# A nanobody against dynein light chain roadblock

An asparagine at the start of a helix, just past a short strand and loop, marks this site on the roadblock dynein light chain from Bilateria. The binder was a nanobody (VHH), numbered sequentially along its chain rather than by an antibody scheme. All structures and effects on binding were computed, and none was measured.

Target: MAEVEETLKRIQSQKGVQGIIVVNSEGIPIKSTVDNSTTMQYAGLMHNLIMKARGTVRDIDPQNDLTFLRIRSKKNEIMVAPDKDYFLIVIQNPTE

Starting nanobody: QVQLQESGGGLVQPGGSLRLSCSASGSIDSINLLGWYRQALGKQRELVANIERGGTVNYIDSVKGRFTISRDNAKNMVYLQMNSLKPEDTAVYFCNAYMKDEDDNVFFDYYWGQGTQVTVSS

Folding the sequences together gives this model.
């Protein structure tokens, strides 16, 4: 966790990063830079979405694996990446 | 680090009552938000109730008037009194703490207990 925390601090300090949420493999948050309600909302929604995306990638090619998902919308960009037993959710400005 | 342990779950008939307890391994005075979540089989974990450091309580609509959350800072305990239980309340109930990281005030940490089963069956 110490190495993960150092990486999270670097990401949070980058220009345009609005927030970071770390969830376990079941989509349960363990660490966040945003308020509780936002954390719980994003964790549940993004976990469901990335699991579906992983399935789609594997259905197209069973020897492939999703490495991250990027969702750009009018107000922000959300990146979701698996990292071992965790998922990292990064919320950032859309100009990235 | 905070360790949380739930107790008080069990089997109860509809209309019955249970009191869940959550013991913390350390002082809860500084914890920003303490709460109870529940997870029914095949569903996502959902908030039931939380209590802020200043004493403000929040409940989801489906439990308002039936459930009461409370905290005892002297004993490092959080409670959930559940009255008028319905089969829809059947779930594993988790104690939760949401608090600022002491080493880095940018981050909040989530701590979860192992859960206690509540079963309401007719």
């Amino acid at each position: 966790m110490a190495e993960v925390e150092e990486t999270l601090k670097r990401i949070q300090s980058q220009k345009g990063v609005q927030g970071i949420i770390v969830v376990n493999s079941e989509g349960i948050p363990i660490k966040s830079t945003v308020d509780n309600s936002t954390t719980m909302q994003y964790a549940g929604l993004m976990h469901n979405l990335i699991m579906k995306a992983r399935g789609t990638v594997r259905d197209i090619d069973p020897q492939n694996d999703l490495t991250f998902l990027r969702i750009r919308s009018k107000k922000n960009e959300i990146m979701v990446a698996p990292d071992k037993d965790y998922f990292l959710i990064v919320i950032q400005n859309p100009t990235e | 680090q905070v360790q949380l342990q739930e107790s008080g779950g069990g089997l109860v008939q509809p209309g019955g009552s249970l009191r869940l307890s959550c013991s913390a391994s350390g002082s809860i005075d500084s914890i920003n938000l303490l709460g109870w979540y529940r997870q029914a089989l095949g569903k996502q974990r959902e908030l039931v109730a939380n209590i802020e450091r200043g004493g403000t309580v929040n409940y989801i609509d489906s439990v308002k008037g039936r459930f009461t959350i409370s905290r005892d800072n002297a004993k490092n305990m959080v409670y959930l009194q559940m009255n008028s239980l319905k089969p829809e309340d059947t779930a594993v109930y988790f104690c939760n703490a949401y608090m600022k990281d002491e080493d880095d005030n940018v981050f909040f940490d989530y701590y979860w207990g192992q859960g206690t089963q509540v079963t309401v069956s007719s």

In the starting model, the nanobody's CDR3 ran along the target's I30–S32 strand and pushed F107 toward target L8. Binder Y37, Y98 and Y110 hydrogen-bonded to that asparagine, target N36. Each round made substitutions in the nanobody and was compared with the parent sequence, meaning the best design up to then.

## The CDR3 charges and the N36 rim

In round 1, Y98H, D101A, D104W and D109G appeared to impair predicted binding severely. No reliable pose emerged. In the parent, Y98 had hydrogen-bonded to the backbone of target V34 and N36, D101 and D109 had paired with target K31, and D104 with target K9. Removing those acids together may have left the lysines without partners.

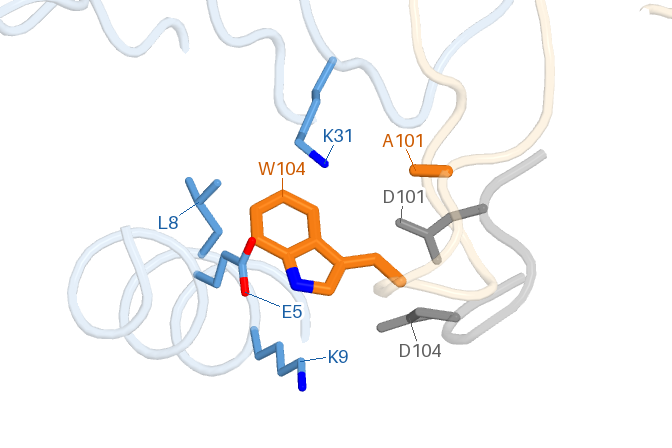
D104W and D101A near target E5, L8, K9 and K31, with old side chains gray, new ones orange and target residues blue. Dashes in these pictures mark polar contacts in a single prediction; the description keeps to bonds found in a majority of the models.

In round 2, I31S, L33S and F108Y gave a binder predicted to be about as effective as the parent, which was kept. Position 31 of CDR1 made no lasting contact either way, while S33 gave up the leucine's packing on target N36. Y108 retained the main-chain hydrogen bond to target S32, and Y98 lost its bonds to the target backbone at little apparent cost.

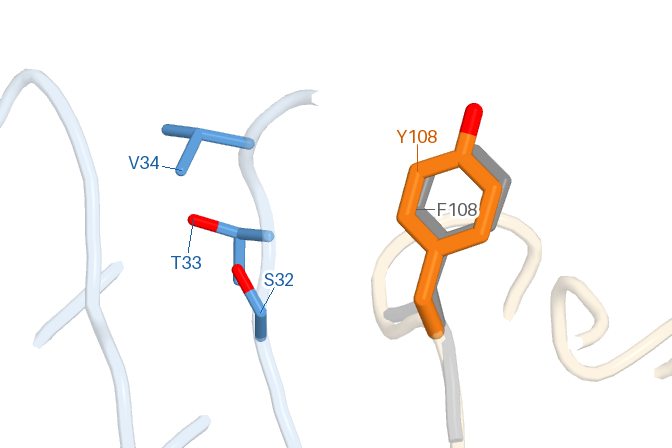
F108Y beside target S32, T33 and V34.

The round 3 variant, Y98H, F108Y and D109G, was predicted to bind far worse. It could not be placed with confidence. F108Y had just been tolerated, so suspicion fell on the changes shared with round 1: a shorter ring beside target N36, and a flexible glycine replacing a partner of target K31.

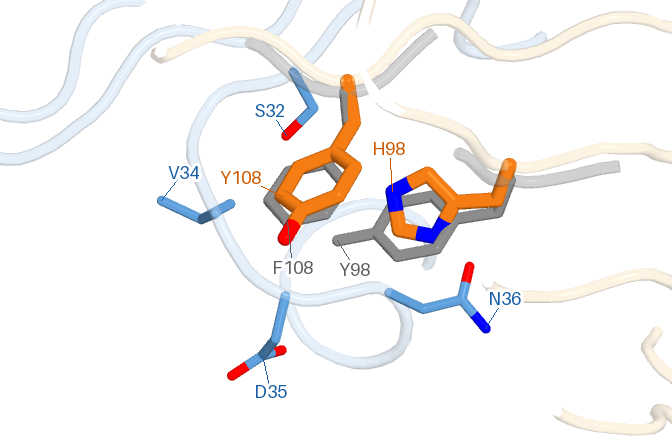
Y98H and F108Y with target S32, V34, D35 and N36.

With Y98F, V106I, F108M and Y110E in round 4, predicted recognition was much poorer. Again there was no dependable pose. Binder Y110 had lain across target P29, I30, N36 and T39, and glutamate would bring a charge to that partly nonpolar surface. F98 also lacked the tyrosine hydroxyl, so the cause remained uncertain.

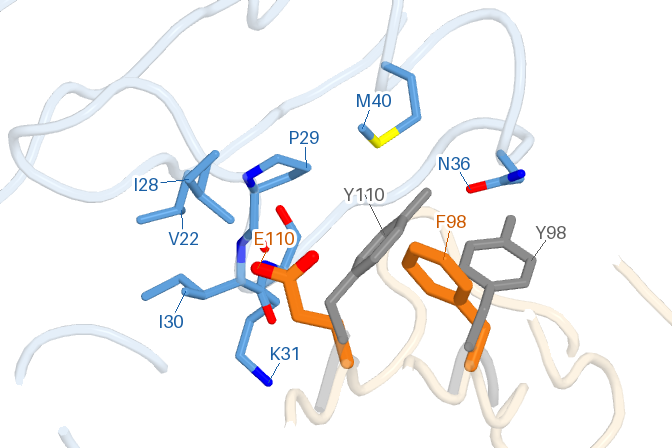
Y110E and Y98F, laid onto the parent's pose, near target P29, I30, K31, N36 and M40.

## Along the I30–S32 strand

In round 5, computed binding with D29A, D104N, F108Y and Y110W resembled that of the parent, which stayed. Binder W110 kept the main-chain bond to target I30, extended its packing to K31 and M40, and hydrogen-bonded to S32 instead of N36. N104 only grazed target K9, losing the salt bridge, and position 29 in CDR1 stayed clear of the target. The surface evidently had room for a larger ring.

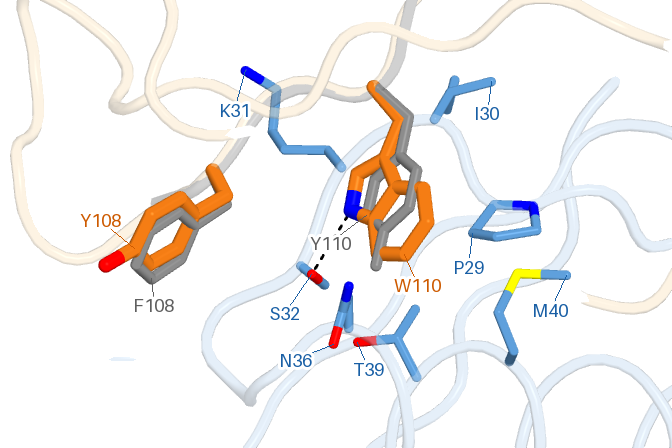
Y110W and F108Y along target P29–S32, with N36, T39 and M40.

Round 6's L33E, F107M and Y110F were predicted to hinder binding. Binder E33 gained a hydrogen bond to target N36, while F110 packed well but lost its own bond to that residue. M107 still reached target L8 but no longer K9. Methionine may have filled the space between helix and strand less well than a flat ring.

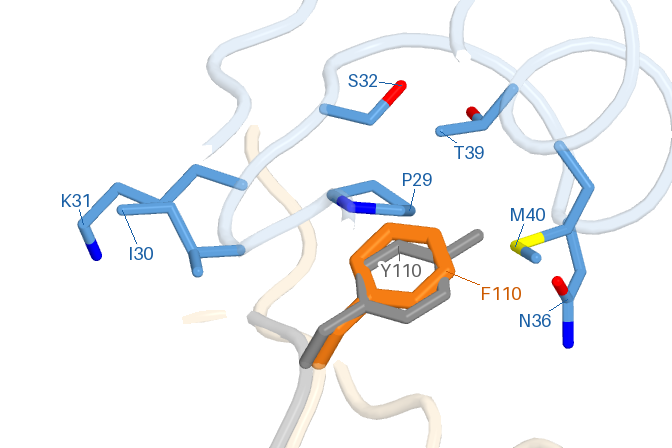
Y110F among target P29, I30, K31, S32, N36, T39 and M40.

In round 7, D104S, F107W and Y110R appeared to weaken modelled binding drastically. No convincing complex formed. Serine removed the charge pairing with target K9, tryptophan added bulk beside L8, and arginine put a positive charge near K31, any of which could have contributed.

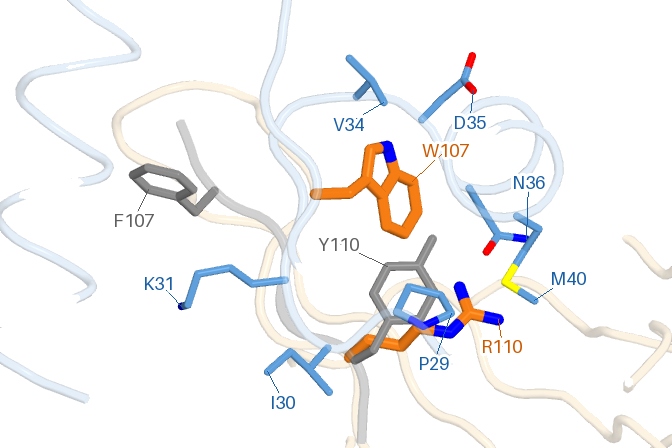
Y110R and F107W, overlaid on the parent's pose, with target P29, I30, K31, N36 and M40.

Round 8 combined F107Y, F108L, D109R and Y110W, giving a far weaker predicted binder. Its pose was unresolved. W110 had been accommodated earlier, which pointed to the other changes. D109R was a natural suspect, since it turned an attraction to target K31 into a likely repulsion.

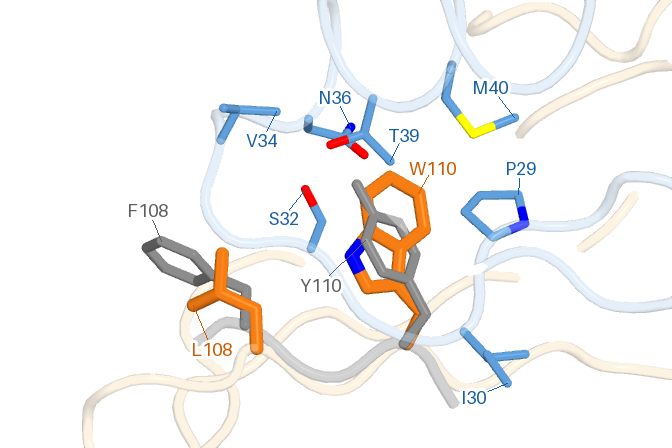
Y110W and F108L near target P29, I30, S32, V34 and N36.

## Between N36 and the first helix

The round 9 variant, Y98K, V106T, F107Q and D109L, was expected to bind worse. Binder K98 only brushed target N36, and T106 gained a hydrogen bond to target Q12. Q107 let go of target L8, K9 and T33, while L109 rested on K31 without pairing its charge. The lost packing and salt bridge plausibly outweighed the new bond.

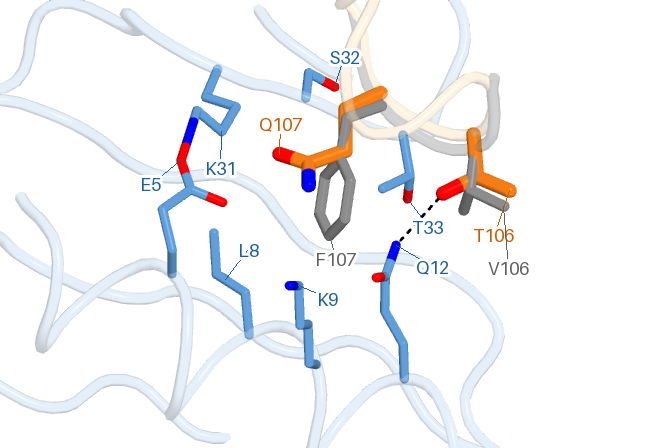
F107Q and V106T with target L8, K9, Q12, K31 and T33.

With I31S, L33S, Y98K and F108Y in round 10, predicted recognition was better, and this became the parent sequence. Both serines stayed off the target and Y108 kept its main-chain bond, as in round 2. The only difference from that round was Y98K, which therefore earned the credit in this background. The lysine hydrogen-bonded to target N36, and its charge may have suited the neighbouring D35. Binder F107 also reached target Q12 and I20.

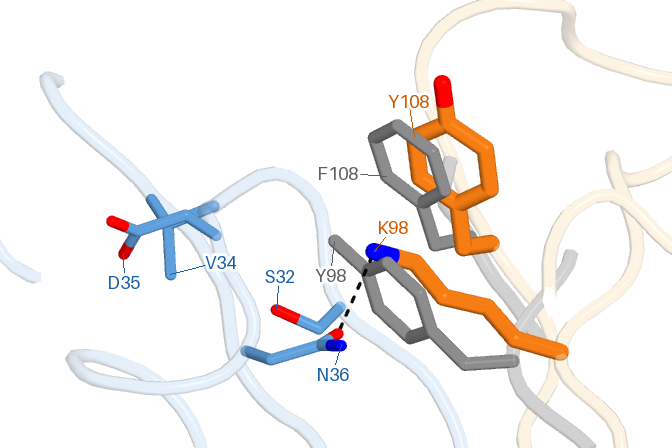
Y98K and F108Y beside target S32, V34, D35 and N36.

In round 11, modelled binding with D104W, F107W and D109L trailed that of the new parent. Where D104 had only skimmed target K9, W104 packed on E5, L8 and K9, and W107 spread as far as target V22. However, L109 again gave up the salt bridge to K31. The added surface did not rescue the variant, perhaps because that charge pair mattered more.

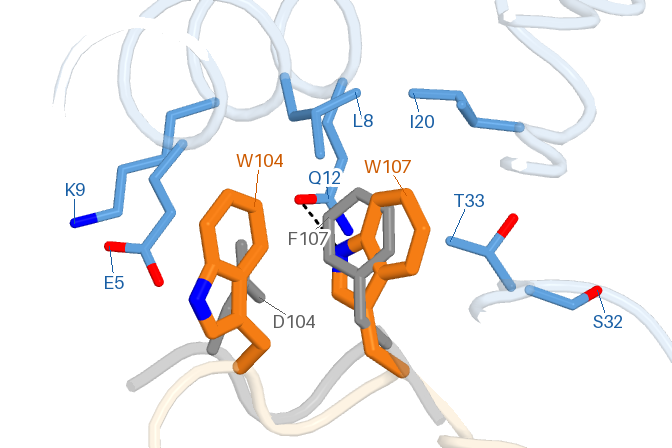
F107W and D104W against target E5, L8, K9, Q12, I20 and T33.

Round 12's D104N, V106Y and Y110W were roughly neutral for predicted binding and were not kept. Binder N104 hydrogen-bonded to target Q12, Y106 added packing on T33, and W110 covered more of the strand. Against this, target N36 lost its hydrogen bonds from binder positions 37 and 110, so gains and losses may have cancelled.

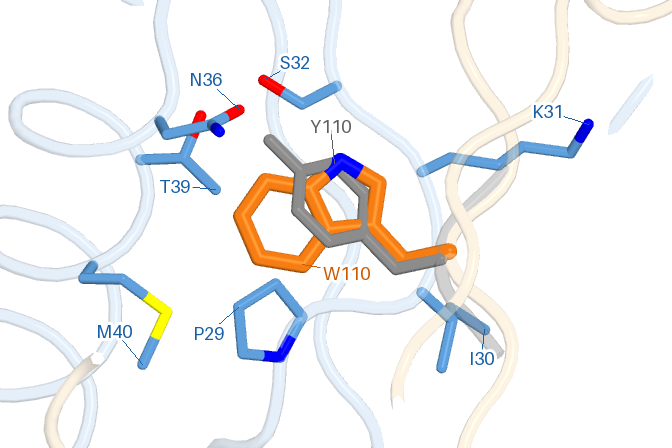
Y110W over target P29–S32, N36, T39 and M40.

## The CDR3 residues around K31

In round 13, N50I, Y108W, D109E and Y110T appeared to impair computed binding greatly. The model found no trustworthy arrangement. Binder N50, in CDR2, had been marginal at target N36, whereas positions 108–110 had held the strand. Glutamate kept the charge but lengthened its reach, and threonine offered much less surface than tyrosine, so that pairing may have been disturbed.

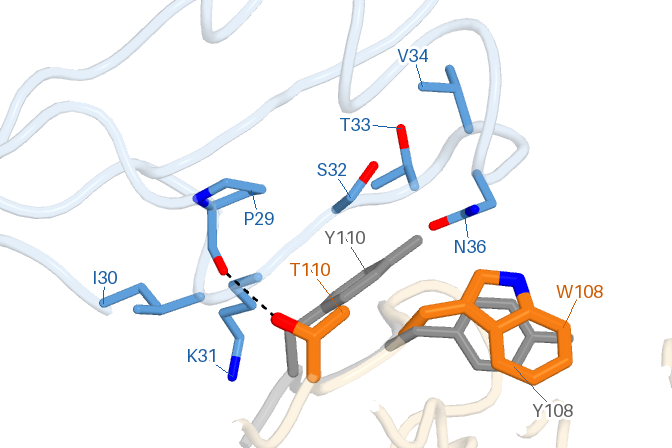
Y110T and Y108W along target P29–V34 and N36.

In round 14, D101W, V106H, F107S and Y110L gave a binder predicted to match the parent, which remained. Binder S107 lost most of the ring's packing, and H106 came away from target Q12. W101 traded a salt bridge to K31, and an awkward proximity to acidic E5, for packing on target E5, L8 and K9, possibly standing in for F107. Binder D103 paired with K9, and L110 kept the main-chain bond to target I30, showing that a ring was not obligatory there.

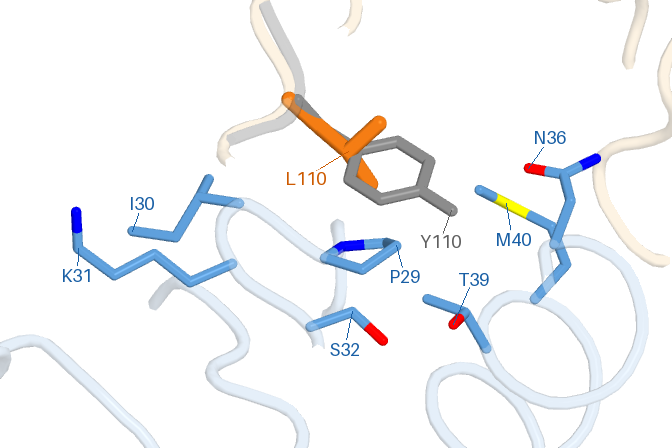
Y110L with target P29, I30, K31, N36 and T39.

The round 15 variant, F107R, Y108W, D109E and Y110H, was predicted to bind much worse. No pose was credible. Arginine would have placed a charge against target L8 and I20, close to K31. The variant also shared Y108W and D109E with round 13, so no single change could be blamed.

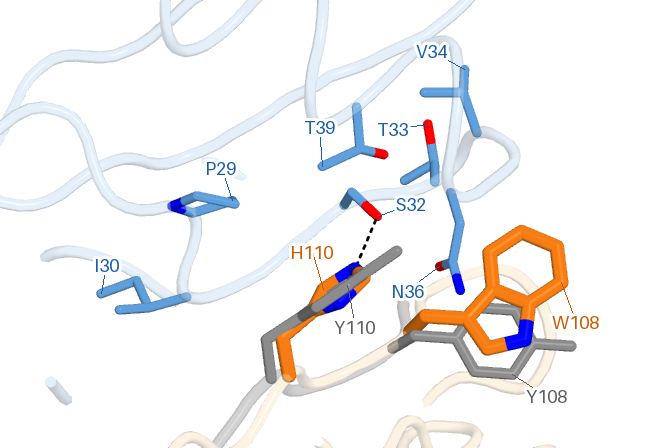
Y110H and Y108W near target P29, I30, S32, V34 and N36.

## Q12 and the edges of the site

With V57K, D104N and V106D in round 16, predicted recognition improved, and all three entered the parent sequence. Binder N104 and D106 both hydrogen-bonded to target Q12, replacing a glancing contact with K9 and the valine's packing. The glutamine's amide can both donate and accept, which suits such partners. N104 had made its bond in round 12 without a net gain, and K57 in CDR2 had no stable contact, so the credit could not be divided.

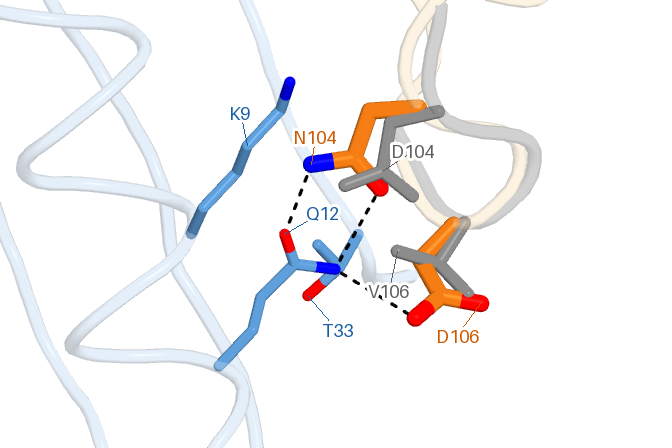
V106D and D104N with target K9, Q12 and T33.

In round 17, expected binding with E52F, R53N and N58K was close to that of the parent, and they were dropped. Of these CDR2 residues, F52 just reached target N36 and the others stayed out of contact. Small shifts elsewhere, including a bond from binder S33 to N36, brought no net gain.

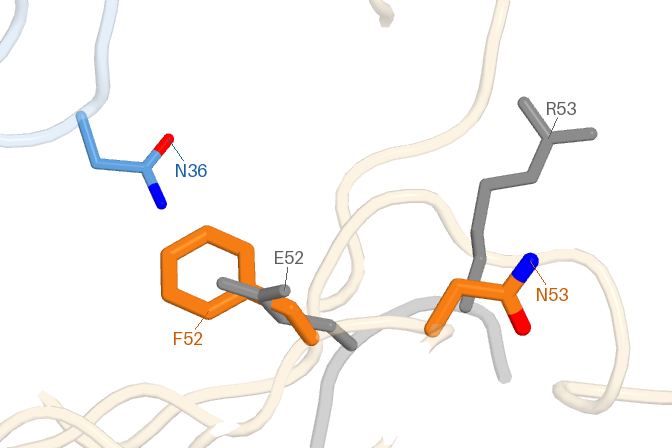
E52F and R53N near target N36.

Round 18's D106E, F107L, Y108R and Y110H were predicted to hinder binding severely. No confident placement was obtained. The changes lengthened a partner of target Q12, shrank the side chains facing I20 and I30, and added a positive charge along the strand that bears K31. Their separate effects could not be read.

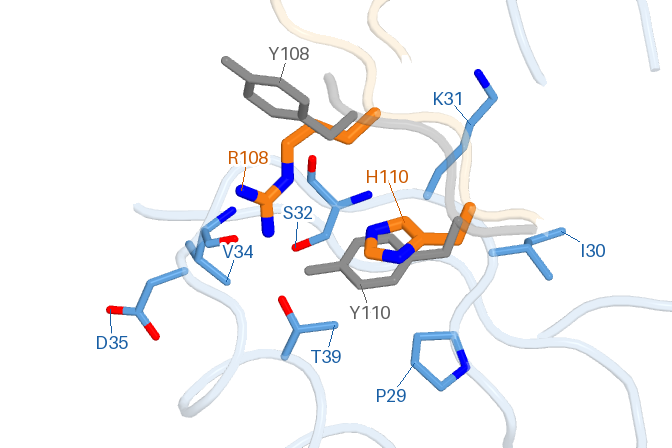
Y110H and Y108R, superposed on the parent's pose, with target P29–S32, V34 and T39.

## What the target wants

The best design came from round 16 and carried I31S, L33S, V57K, Y98K, D104N, V106D and F108Y. It was predicted to bind better than the start, with a confidently modelled interface.

Final nanobody: QVQLQESGGGLVQPGGSLRLSCSASGSIDSSNSLGWYRQALGKQRELVANIERGGTKNYIDSVKGRFTISRDNAKNMVYLQMNSLKPEDTAVYFCNAKMKDEDNNDFYDYYWGQGTQVTVSS

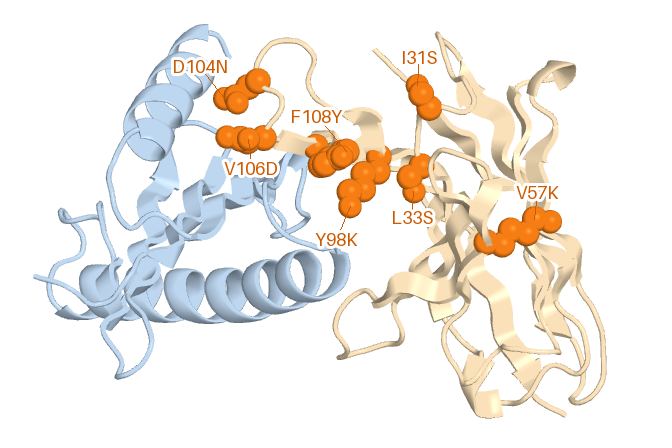
The final complex, with the target pale blue, the binder pale orange and side chains that differ from the start as orange spheres.

The predictions favored a CDR3 paired with the target strand through the main chain of binder positions 108 and 110. Phenylalanine or tyrosine suited 108. Position 110 favored tyrosine and could accept tryptophan or leucine, whereas every variant with a charged residue, threonine or histidine there lost its pose. Phenylalanine at 107 covered target L8 and I20, and the only variant to replace it without loss also carried W101.

Among polar contacts, the models favored aspartate at 109 facing target K31, lysine at 98 beside N36, and asparagine and aspartate at 104 and 106 around Q12. Every variant that replaced D109 fared worse, even with glutamate, although it was never changed alone. Framework Y37, R45 and W112, never varied, completed the interface on target N36, M40 and I28, while CDR1 and CDR2 contributed little directly. The predictions argued against altering the 107–110 segment wholesale, putting arginine into it, or trading its salt bridge for more bulk.